Interviewer: The target is a DUF1127 domain-containing protein from Paracoccus, with this sequence: MTVFAQAQNASAATGLRGRLSAAVQRYQENRARNAVYRQTVRELNALTTRDLNDLGISRSMITRLAHEAAWGSSK

The starting nanobody, numbered sequentially along its chain, is: QVQLQESGGGLVQAGGSLRLSCAASGRTSSTSAMGWFRQAPGKEREFVATVLLIIGKPVYADFVKGRFTLSRDNAKNMVYLQMNSLKPEDTAVYYCGARTRAGLAYSVEEVDYWGQGTQVTVSS

Predicted complex (target, then binder):
């Protein structure tokens, strides 16, 4: 009885720690992806008209391209 | 400072292929673009290809379109130049260049850091 109860308590504590760790990781990933988005917008806005033409990019595409760089282009 | 090291050069027969690699180290987070240039003896260093690292879009010199493919791996701080259908006129020292200002690197003046170069020799 005591050993069984102890195992259940350890499992519950492990589960809570796992949920908190996953939440922290998701927050850190979102911060990193937003940083990529902002950096991409900044870099693409700094390009010359020549650079944009050679890349086949219009300025109206910049936010979409930055979102793809940060979050992926699949779908 | 950004340090660049090229590799993958060598001797190959006409029609053959080589893959050049450029490893970047140091303060690479400020690098906007990387590119490949080449210099044959007695000639000026000329643009081959460049890539905007943040989105991975390459641009090629007119003479190499269709034969060469530039790609990048940001996780490894690497760019690659796959060279196919090589011709004797492709014989040159190939240099990797990095630009730390916004924009692509089309010319020697736009490159902030250079590698030591790797020799590519194409025999007939």
């Amino acid at each position: 009885m005591t050993v069984f109860a102890q195992a259940q308590n350890a499992s519950a504590a492990t589960g809570l720690r796992g949920r908190l760790s996953a939440a922290v990781q998701r927050y850190q990933e979102n911060r990193a992806r937003n940083a990529v988005y902002r950096q991409t917008v900044r870099e693409l806005n700094a390009l010359t008209t020549r650079d944009l033409n050679d890349l086949g990019i219009s300025r109206s595409m910049i936010t979409r391209l930055a979102h793809e760089a940060a979050w992926g282009s699949s779908k | 400072q950004v340090q660049l090291q090229e590799s993958g050069g060598g001797l190959v027969q006409a029609g053959g292929s080589l893959r050049l690699s450029c490893a970047a180290s140091g303060r690479t987070s400020s690098t906007s673009a990387m590119g490949w240039f080449r210099q044959a003896p007695g000639k000026e260093r000329e643009f081959v290809a460049t890539v905007l690292l943040i989105i991975g879009k390459p641009v090629y010199a007119d003479f190499v379109k269709g034969r060469f493919t530039l790609s990048r791996d940001n996780a490894k701080n690497m760019v690659y130049l796959q060279m196919n259908s090589l011709k004797p006129e492709d014989t040159a020292v190939y240099y990797c260049g990095a630009r730390t200002r916004a924009g692509l690197a089309y010319s020697v003046e736009e490159v902030d850091y250079w590698g030591q170069g790797t020799q590519v020799t194409v025999s007939s």

Designer: All the structures and effects here are computed rather than measured, and each outcome comes from comparing the interfaces of predicted complexes.

Interviewer: What happens with L52→N + I55→T, both in the binder's CDR2?

Designer: Predicted affinity is far lower than for the starting design. The binder's L52 rests against target L47, and its I55 against target L44, but the variant cannot be placed reliably on the target. Polar side chains are probably poor partners for these leucines, though either mutation could be responsible.

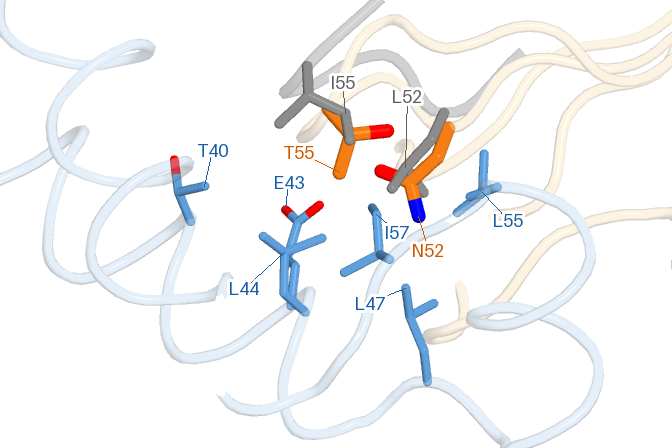
L52→N + I55→T laid onto the earlier pose near target L44 and L47, with old side chains gray, new ones orange and target residues blue. Only one of the repeated predictions is pictured each time, with dashes for its possible hydrogen bonds; some don't hold up in repeat predictions, and the text doesn't count them.

Interviewer: And V59→Y in CDR2 + A102→S in CDR3?

Designer: This variant is expected to be a stronger binder, and it becomes the best design so far. V59 lies against target D54 and L55, whereas the tyrosine leans on D54 alone. Position 102 grazes target A46 and, as serine, L47 too. Elsewhere, binder L52 reaches target L55, and binder Y106 gains a hydrogen bond to target D51. The benefit may come from these indirect adjustments, and I cannot assign it to either mutation.

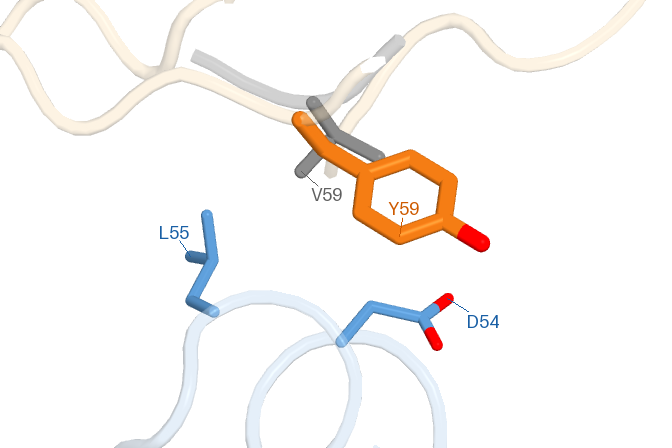
V59→Y beside target D54 and L55.

Interviewer: With those carried forward, what does L104→F do in CDR3?

Designer: It makes predicted affinity much lower. The binder's leucine nestles against target L55, and with phenylalanine no dependable pose emerges. Both are hydrophobic, so I infer that shape matters here: a flat, rigid ring may not fit where the branched leucine does.

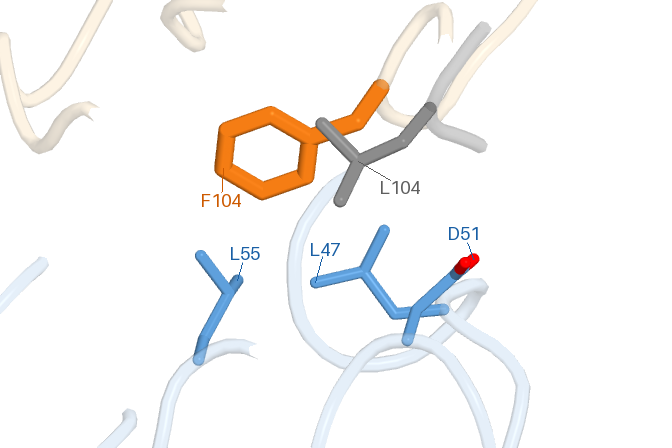
L104→F near target L47, D51 and L55.

Interviewer: How does K57→W in CDR2 fare?

Designer: We expect a weaker binder. The lysine lies along target L55 and I57. Tryptophan keeps those contacts and extends to target L65, but binder L52 loses its hold on target L55. The bulky ring may gain its extra reach at the expense of packing elsewhere in the loop.

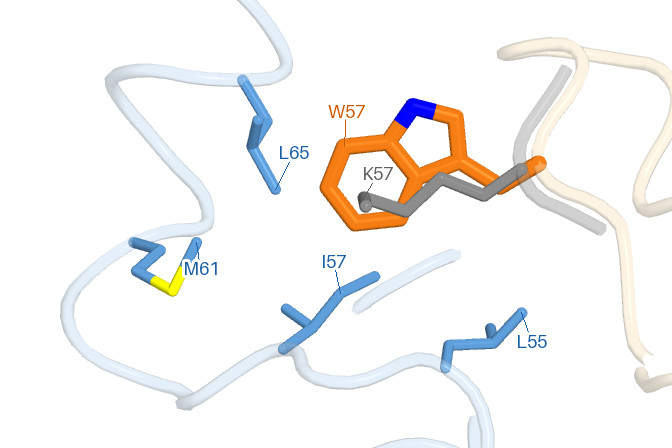
K57→W among target L55, I57, M61 and L65.

Interviewer: What about I54→S in CDR2 + Y106→D in CDR3?

Designer: Predicted affinity is higher, so this is now the best design so far. The binder's I54 presses on target T40 and E43, while serine only brushes them and A69. Y106 lies against target R50 and D54 and hydrogen-bonds to D51 and D54; aspartate instead puts a negative charge beside those acids. Binder L104 gains contact with target D51, and binder L52 leaves target L47. These contacts do not readily explain the gain, and one mutation may be masking a cost of the other.

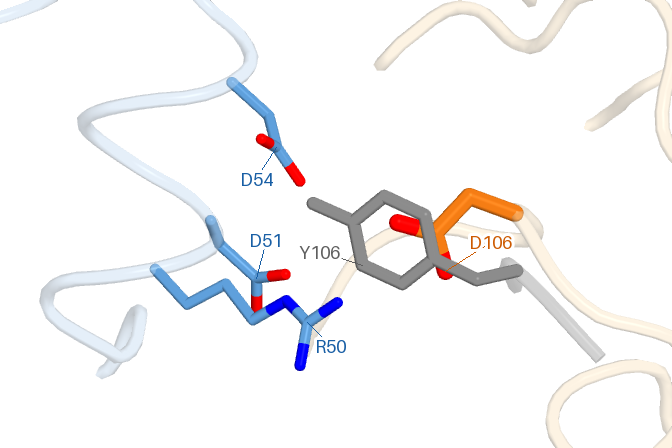
Y106→D near target R50, D51 and D54.

Interviewer: From that design, what comes of S32→R in CDR1 + K57→E?

Designer: Predicted affinity is about the same, so neither is kept. S32 has no consistent target contact, and arginine merely skims target Q39 and E43. Binder position 57 now touches target L55 and I57 only lightly, whether it is lysine or glutamate. Its charge seems to matter little, unless the mutations offset each other.

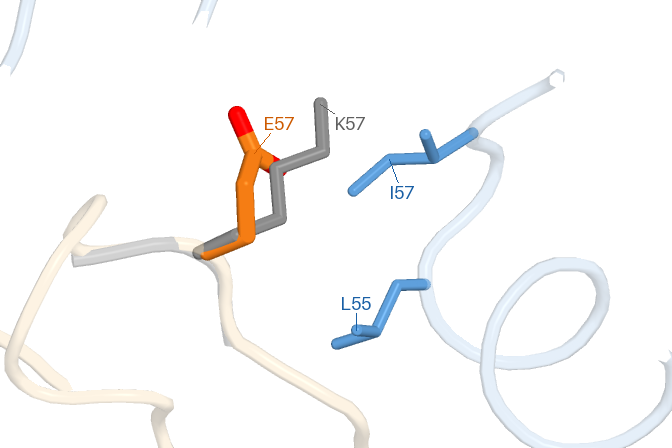
K57→E beside target L55 and I57.

Interviewer: And S54→L by itself?

Designer: That is expected to be a weaker binder. Serine's light touch on target T40, E43 and A69 gives way to leucine packed against Q39, T40 and E43. This stretch of helix is polar, so I suspect a large hydrophobic side chain crowds it or shields it from water without offering hydrogen bonds in return.

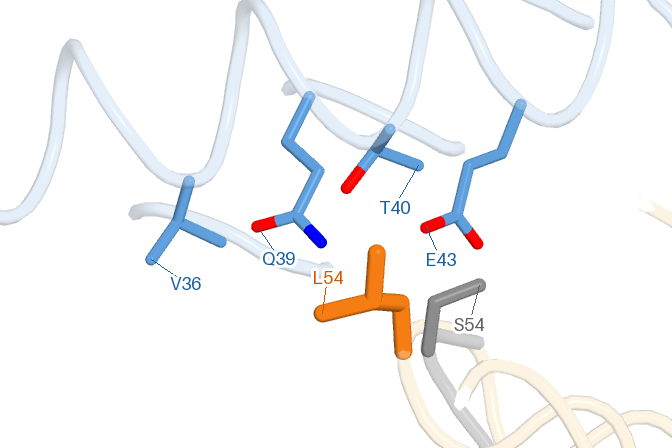
S54→L facing target V36, Q39, T40 and E43.

Interviewer: What does D106→R do?

Designer: It gives higher predicted affinity, and the variant takes over as the best design so far. Where the binder's aspartate sits close to the like charges of target D51 and D54, arginine forms salt bridges with both. That apparently outweighs having the target's positive R50 nearby, as well as the loss of binder L104's contact with D51.

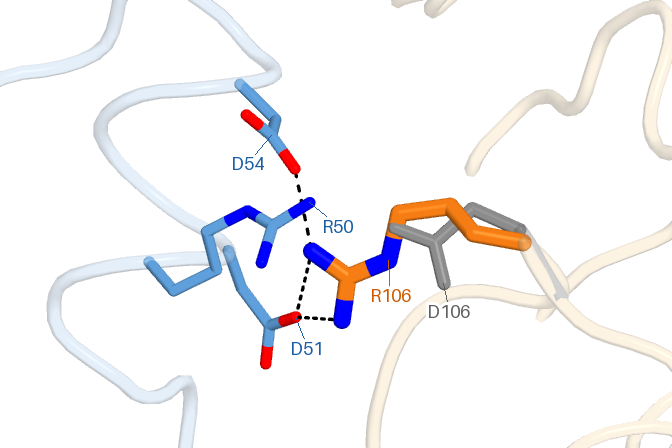
D106→R with target R50, D51 and D54.

Interviewer: With the arginine in place, how does I55→L compare?

Designer: Predicted affinity hardly moves, and isoleucine stays. Either side chain sits against target L44 and L65. Binder K57 settles onto target L65, while binder L52 gives up a contact with target E43. This hydrophobic patch seems to accept either branching pattern.

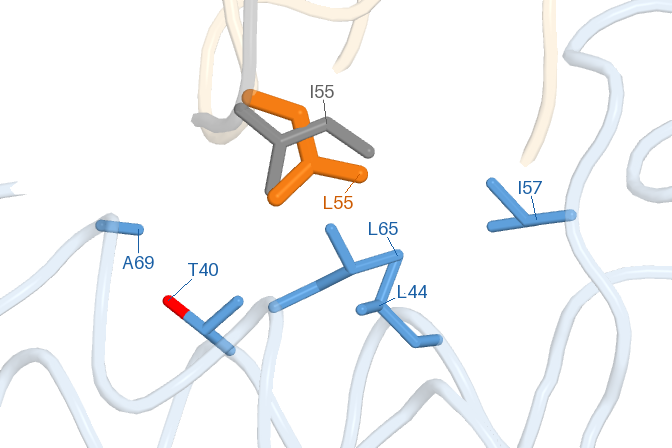
I55→L near target T40, L44, I57, L65 and A69.

Interviewer: And A33→S in CDR1 + S102→P?

Designer: The variant is expected to bind about as strongly as the best design so far, which stands. Position 33 makes no lasting target contact with either residue. S102 skims target E43, A46 and L47, whereas proline rests on A46, and binder S32 picks up a hydrogen bond to E43. These firmer contacts bring no evident net benefit.

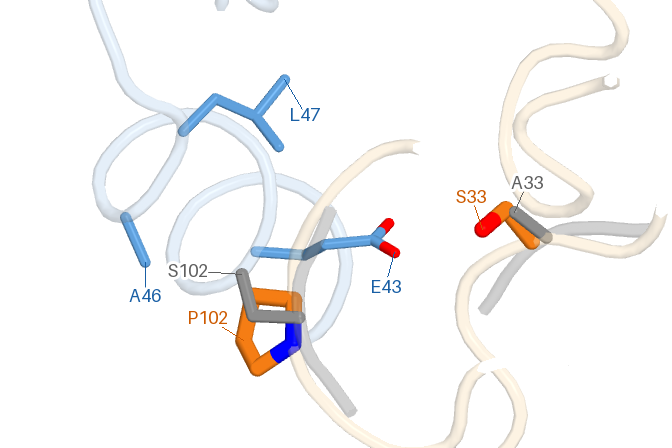
S102→P + A33→S, with target E43, A46 and L47.

Interviewer: What if R106→Y restores the starting residue there?

Designer: Then predicted affinity is lower. Tyrosine hydrogen-bonds to target D51 and D54 and lies against D54, but the salt bridges are gone, and binder L52 loses contact with target L55. Since arginine outperforms both aspartate and tyrosine in single swaps, I infer that this acidic pair prefers a positive partner.

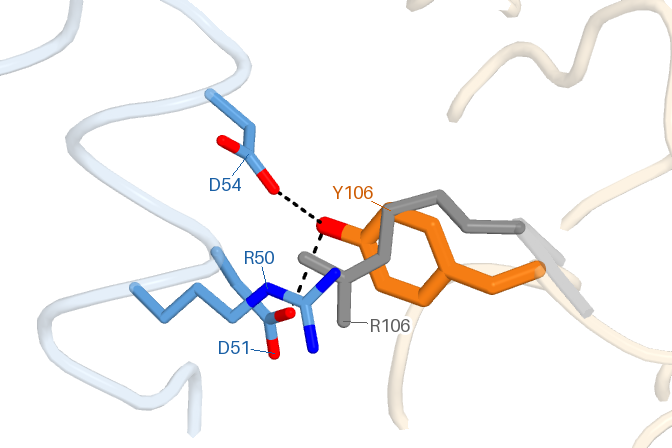
R106→Y facing target R50, D51 and D54.

Interviewer: How about Y59→W + G103→K, the latter in CDR3?

Designer: A much weaker binder is expected. Tryptophan leans on target D54 as tyrosine does, and lysine, like glycine, only grazes target L47 and D51, without forming a salt bridge. Binder S54 moves against target T40, and binder L52 loses target E43. Such modest shifts leave the size of the drop unexplained. The larger ring or the loss of glycine's flexibility could contribute.

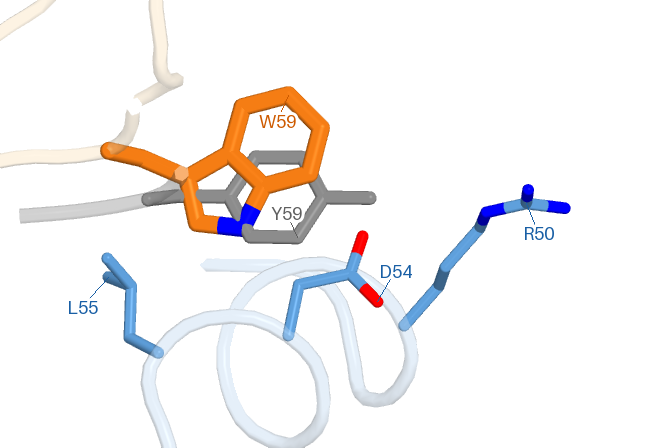
Y59→W near target R50, D54 and L55.

Interviewer: What is the effect of S32→H alone?

Designer: There is no appreciable change in predicted affinity, so serine remains. It makes only glancing contact with target E43, while histidine both packs against that glutamate and hydrogen-bonds to it. A hydrogen bond at the rim of an interface may simply replace one with water.

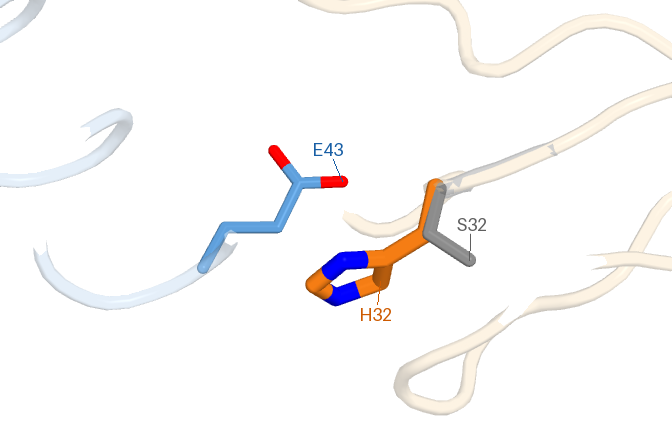
S32→H beside target E43.

Interviewer: And K57→Y + G103→H?

Designer: Predicted affinity comes out lower. Tyrosine turns the lysine's faint contacts with target L55, I57 and L65 into real packing. Histidine hydrogen-bonds to target D51, which glycine only brushes along with L47. The new contacts do not account for the decline. It is consistent with the earlier tryptophan result at binder position 57, but replacing the glycine could equally be the cause.

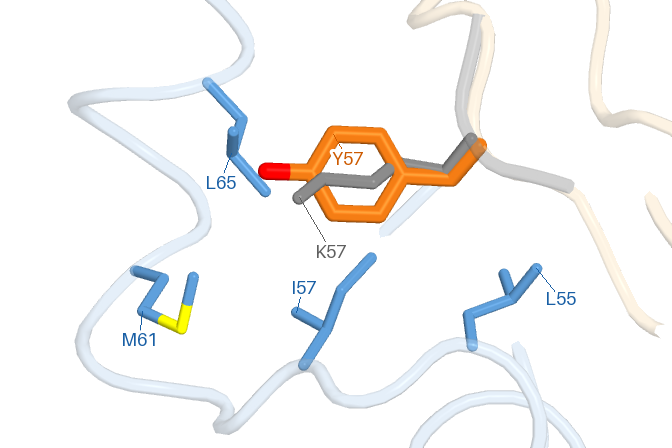
K57→Y among target L55, I57, M61 and L65.

Interviewer: Where does I55→M + Y59→R lead?

Designer: To a far lower predicted affinity. The binder's isoleucine spans target L44 and L65, while methionine holds only L44. Arginine keeps the tyrosine's contact with target D54 and adds a salt bridge to it, and binder L52 loses target E43. Poorer hydrophobic packing at binder position 55 is a plausible cause, though the arginine may share the blame.

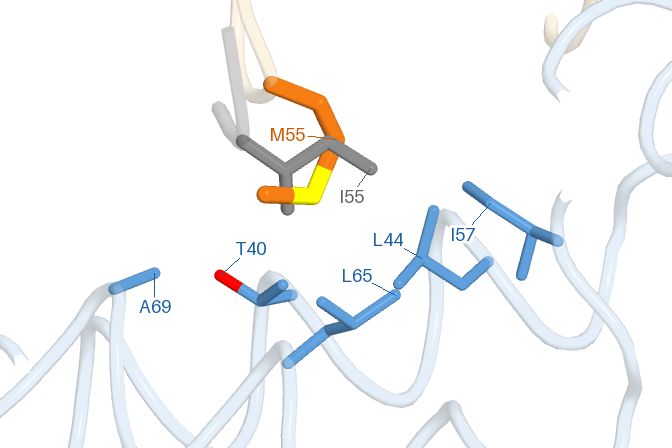
I55→M near target T40, L44, I57, L65 and A69.

Interviewer: What about Y59→S + G103→W?

Designer: This one is expected to be a weaker binder. Serine trades the ring's packing on target D54 for a hydrogen bond to its backbone. Tryptophan, for all its size, only skims target A46 and the L47 and D51 that glycine already brushes. Binder R106 shifts onto target D54, away from R50, and loses its salt bridge with D51. That lost bridge may explain the decline, whichever mutation causes it.

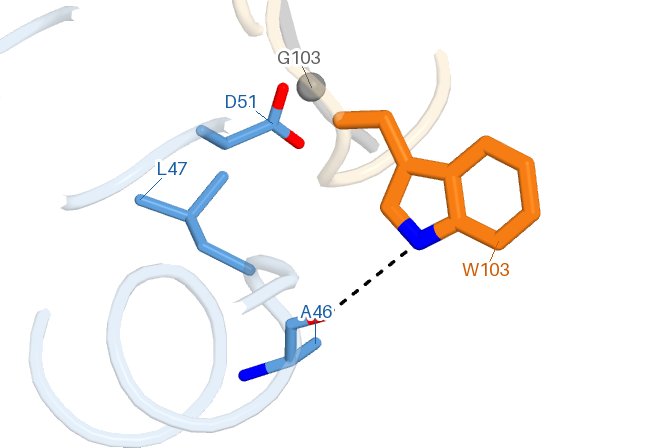
G103→W near target A46, L47 and D51.

Interviewer: And L52→H + Y59→K?

Designer: Predicted affinity stays roughly level, and the pair is not adopted. Histidine preserves the leucine's contact with target L55 but not with E43. Lysine lies against target D54, as tyrosine does, and also forms a salt bridge with it. Both mutations may be tolerated, or a gain from one may cancel a loss from the other.

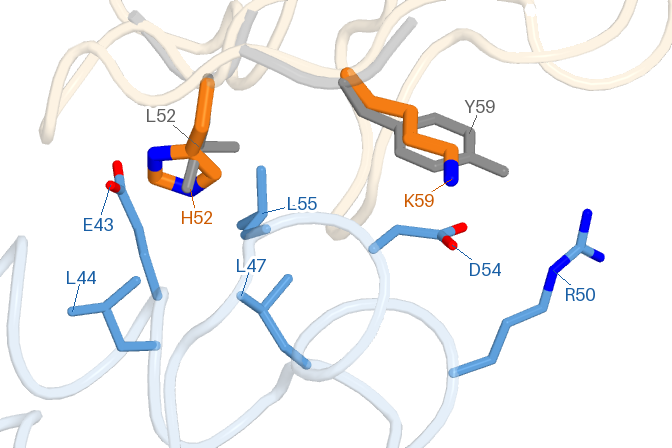
L52→H + Y59→K, with target E43, L44, L47, R50, D54 and L55.

Interviewer: How does K57→L + L104→E turn out?

Designer: It is expected to be a far weaker binder. Beforehand, binder K57 lightly touches target L55, I57 and L65, and binder L104 rests on target L55; afterwards there is no trustworthy pose. I suspect the glutamate, which puts a negative charge by a leucine and near the target's aspartates, at a position that also rejects phenylalanine. The pairing prevents a firm attribution.

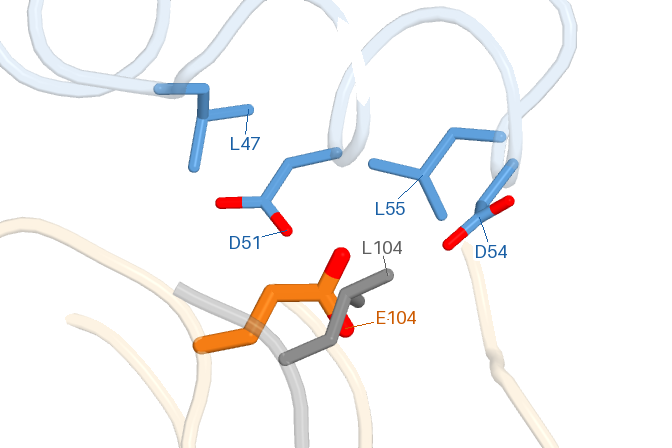
L104→E near target L47, D51, D54 and L55.

Interviewer: Which design is best overall?

Designer: The one carrying I54→S + V59→Y + A102→S + Y106→R relative to the start. Its predicted affinity is far higher than the starting design's, although the modelled interface is only moderately confident.

Its sequence is: QVQLQESGGGLVQAGGSLRLSCAASGRTSSTSAMGWFRQAPGKEREFVATVLLSIGKPYYADFVKGRFTLSRDNAKNMVYLQMNSLKPEDTAVYYCGARTRSGLARSVEEVDYWGQGTQVTVSS

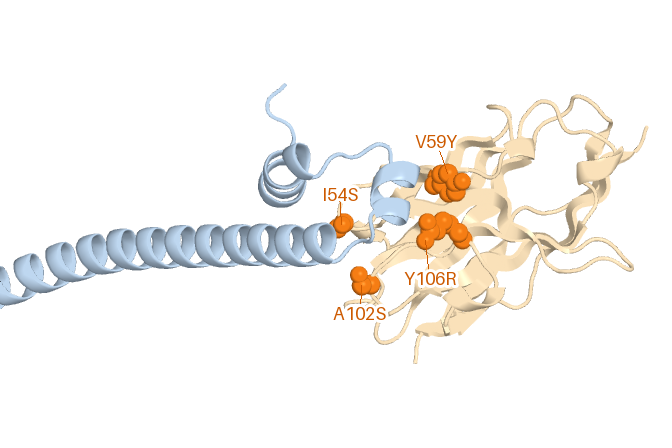
The whole final complex, with the target pale blue, the binder pale orange and side chains that differ from the start as orange spheres.

Interviewer: So what does this target want from a binder?

Designer: The predictions favor aliphatic packing on its leucines and a positive charge at its acidic pair, supplied by CDR2 and CDR3. In the final model, binder L104 rests on target L55, binder L52 on target E43 and L55, and binder I55 on target L44 and L65, where leucine serves about equally well. Binder R106 bridges target D51 and D54. A small polar residue suits binder position 54, whose serine hydrogen-bonds to target E43 in that model. Binder Y59 leans on target D54, though no variant tests that position alone.

In the binder, the predictions argue against phenylalanine at 104, tryptophan at 57, leucine at 54, and aspartate or tyrosine in place of R106. Less certainly, because these mutations come in pairs, they discourage glutamate at 104, threonine or methionine at 55, asparagine at 52 and large replacements for G103. Extra CDR1 contacts with target E43 bring no clear predicted gain, and added contact elsewhere often accompanies lower predicted affinity, so the fit and charge of a side chain appear to matter more than how much of the target it touches.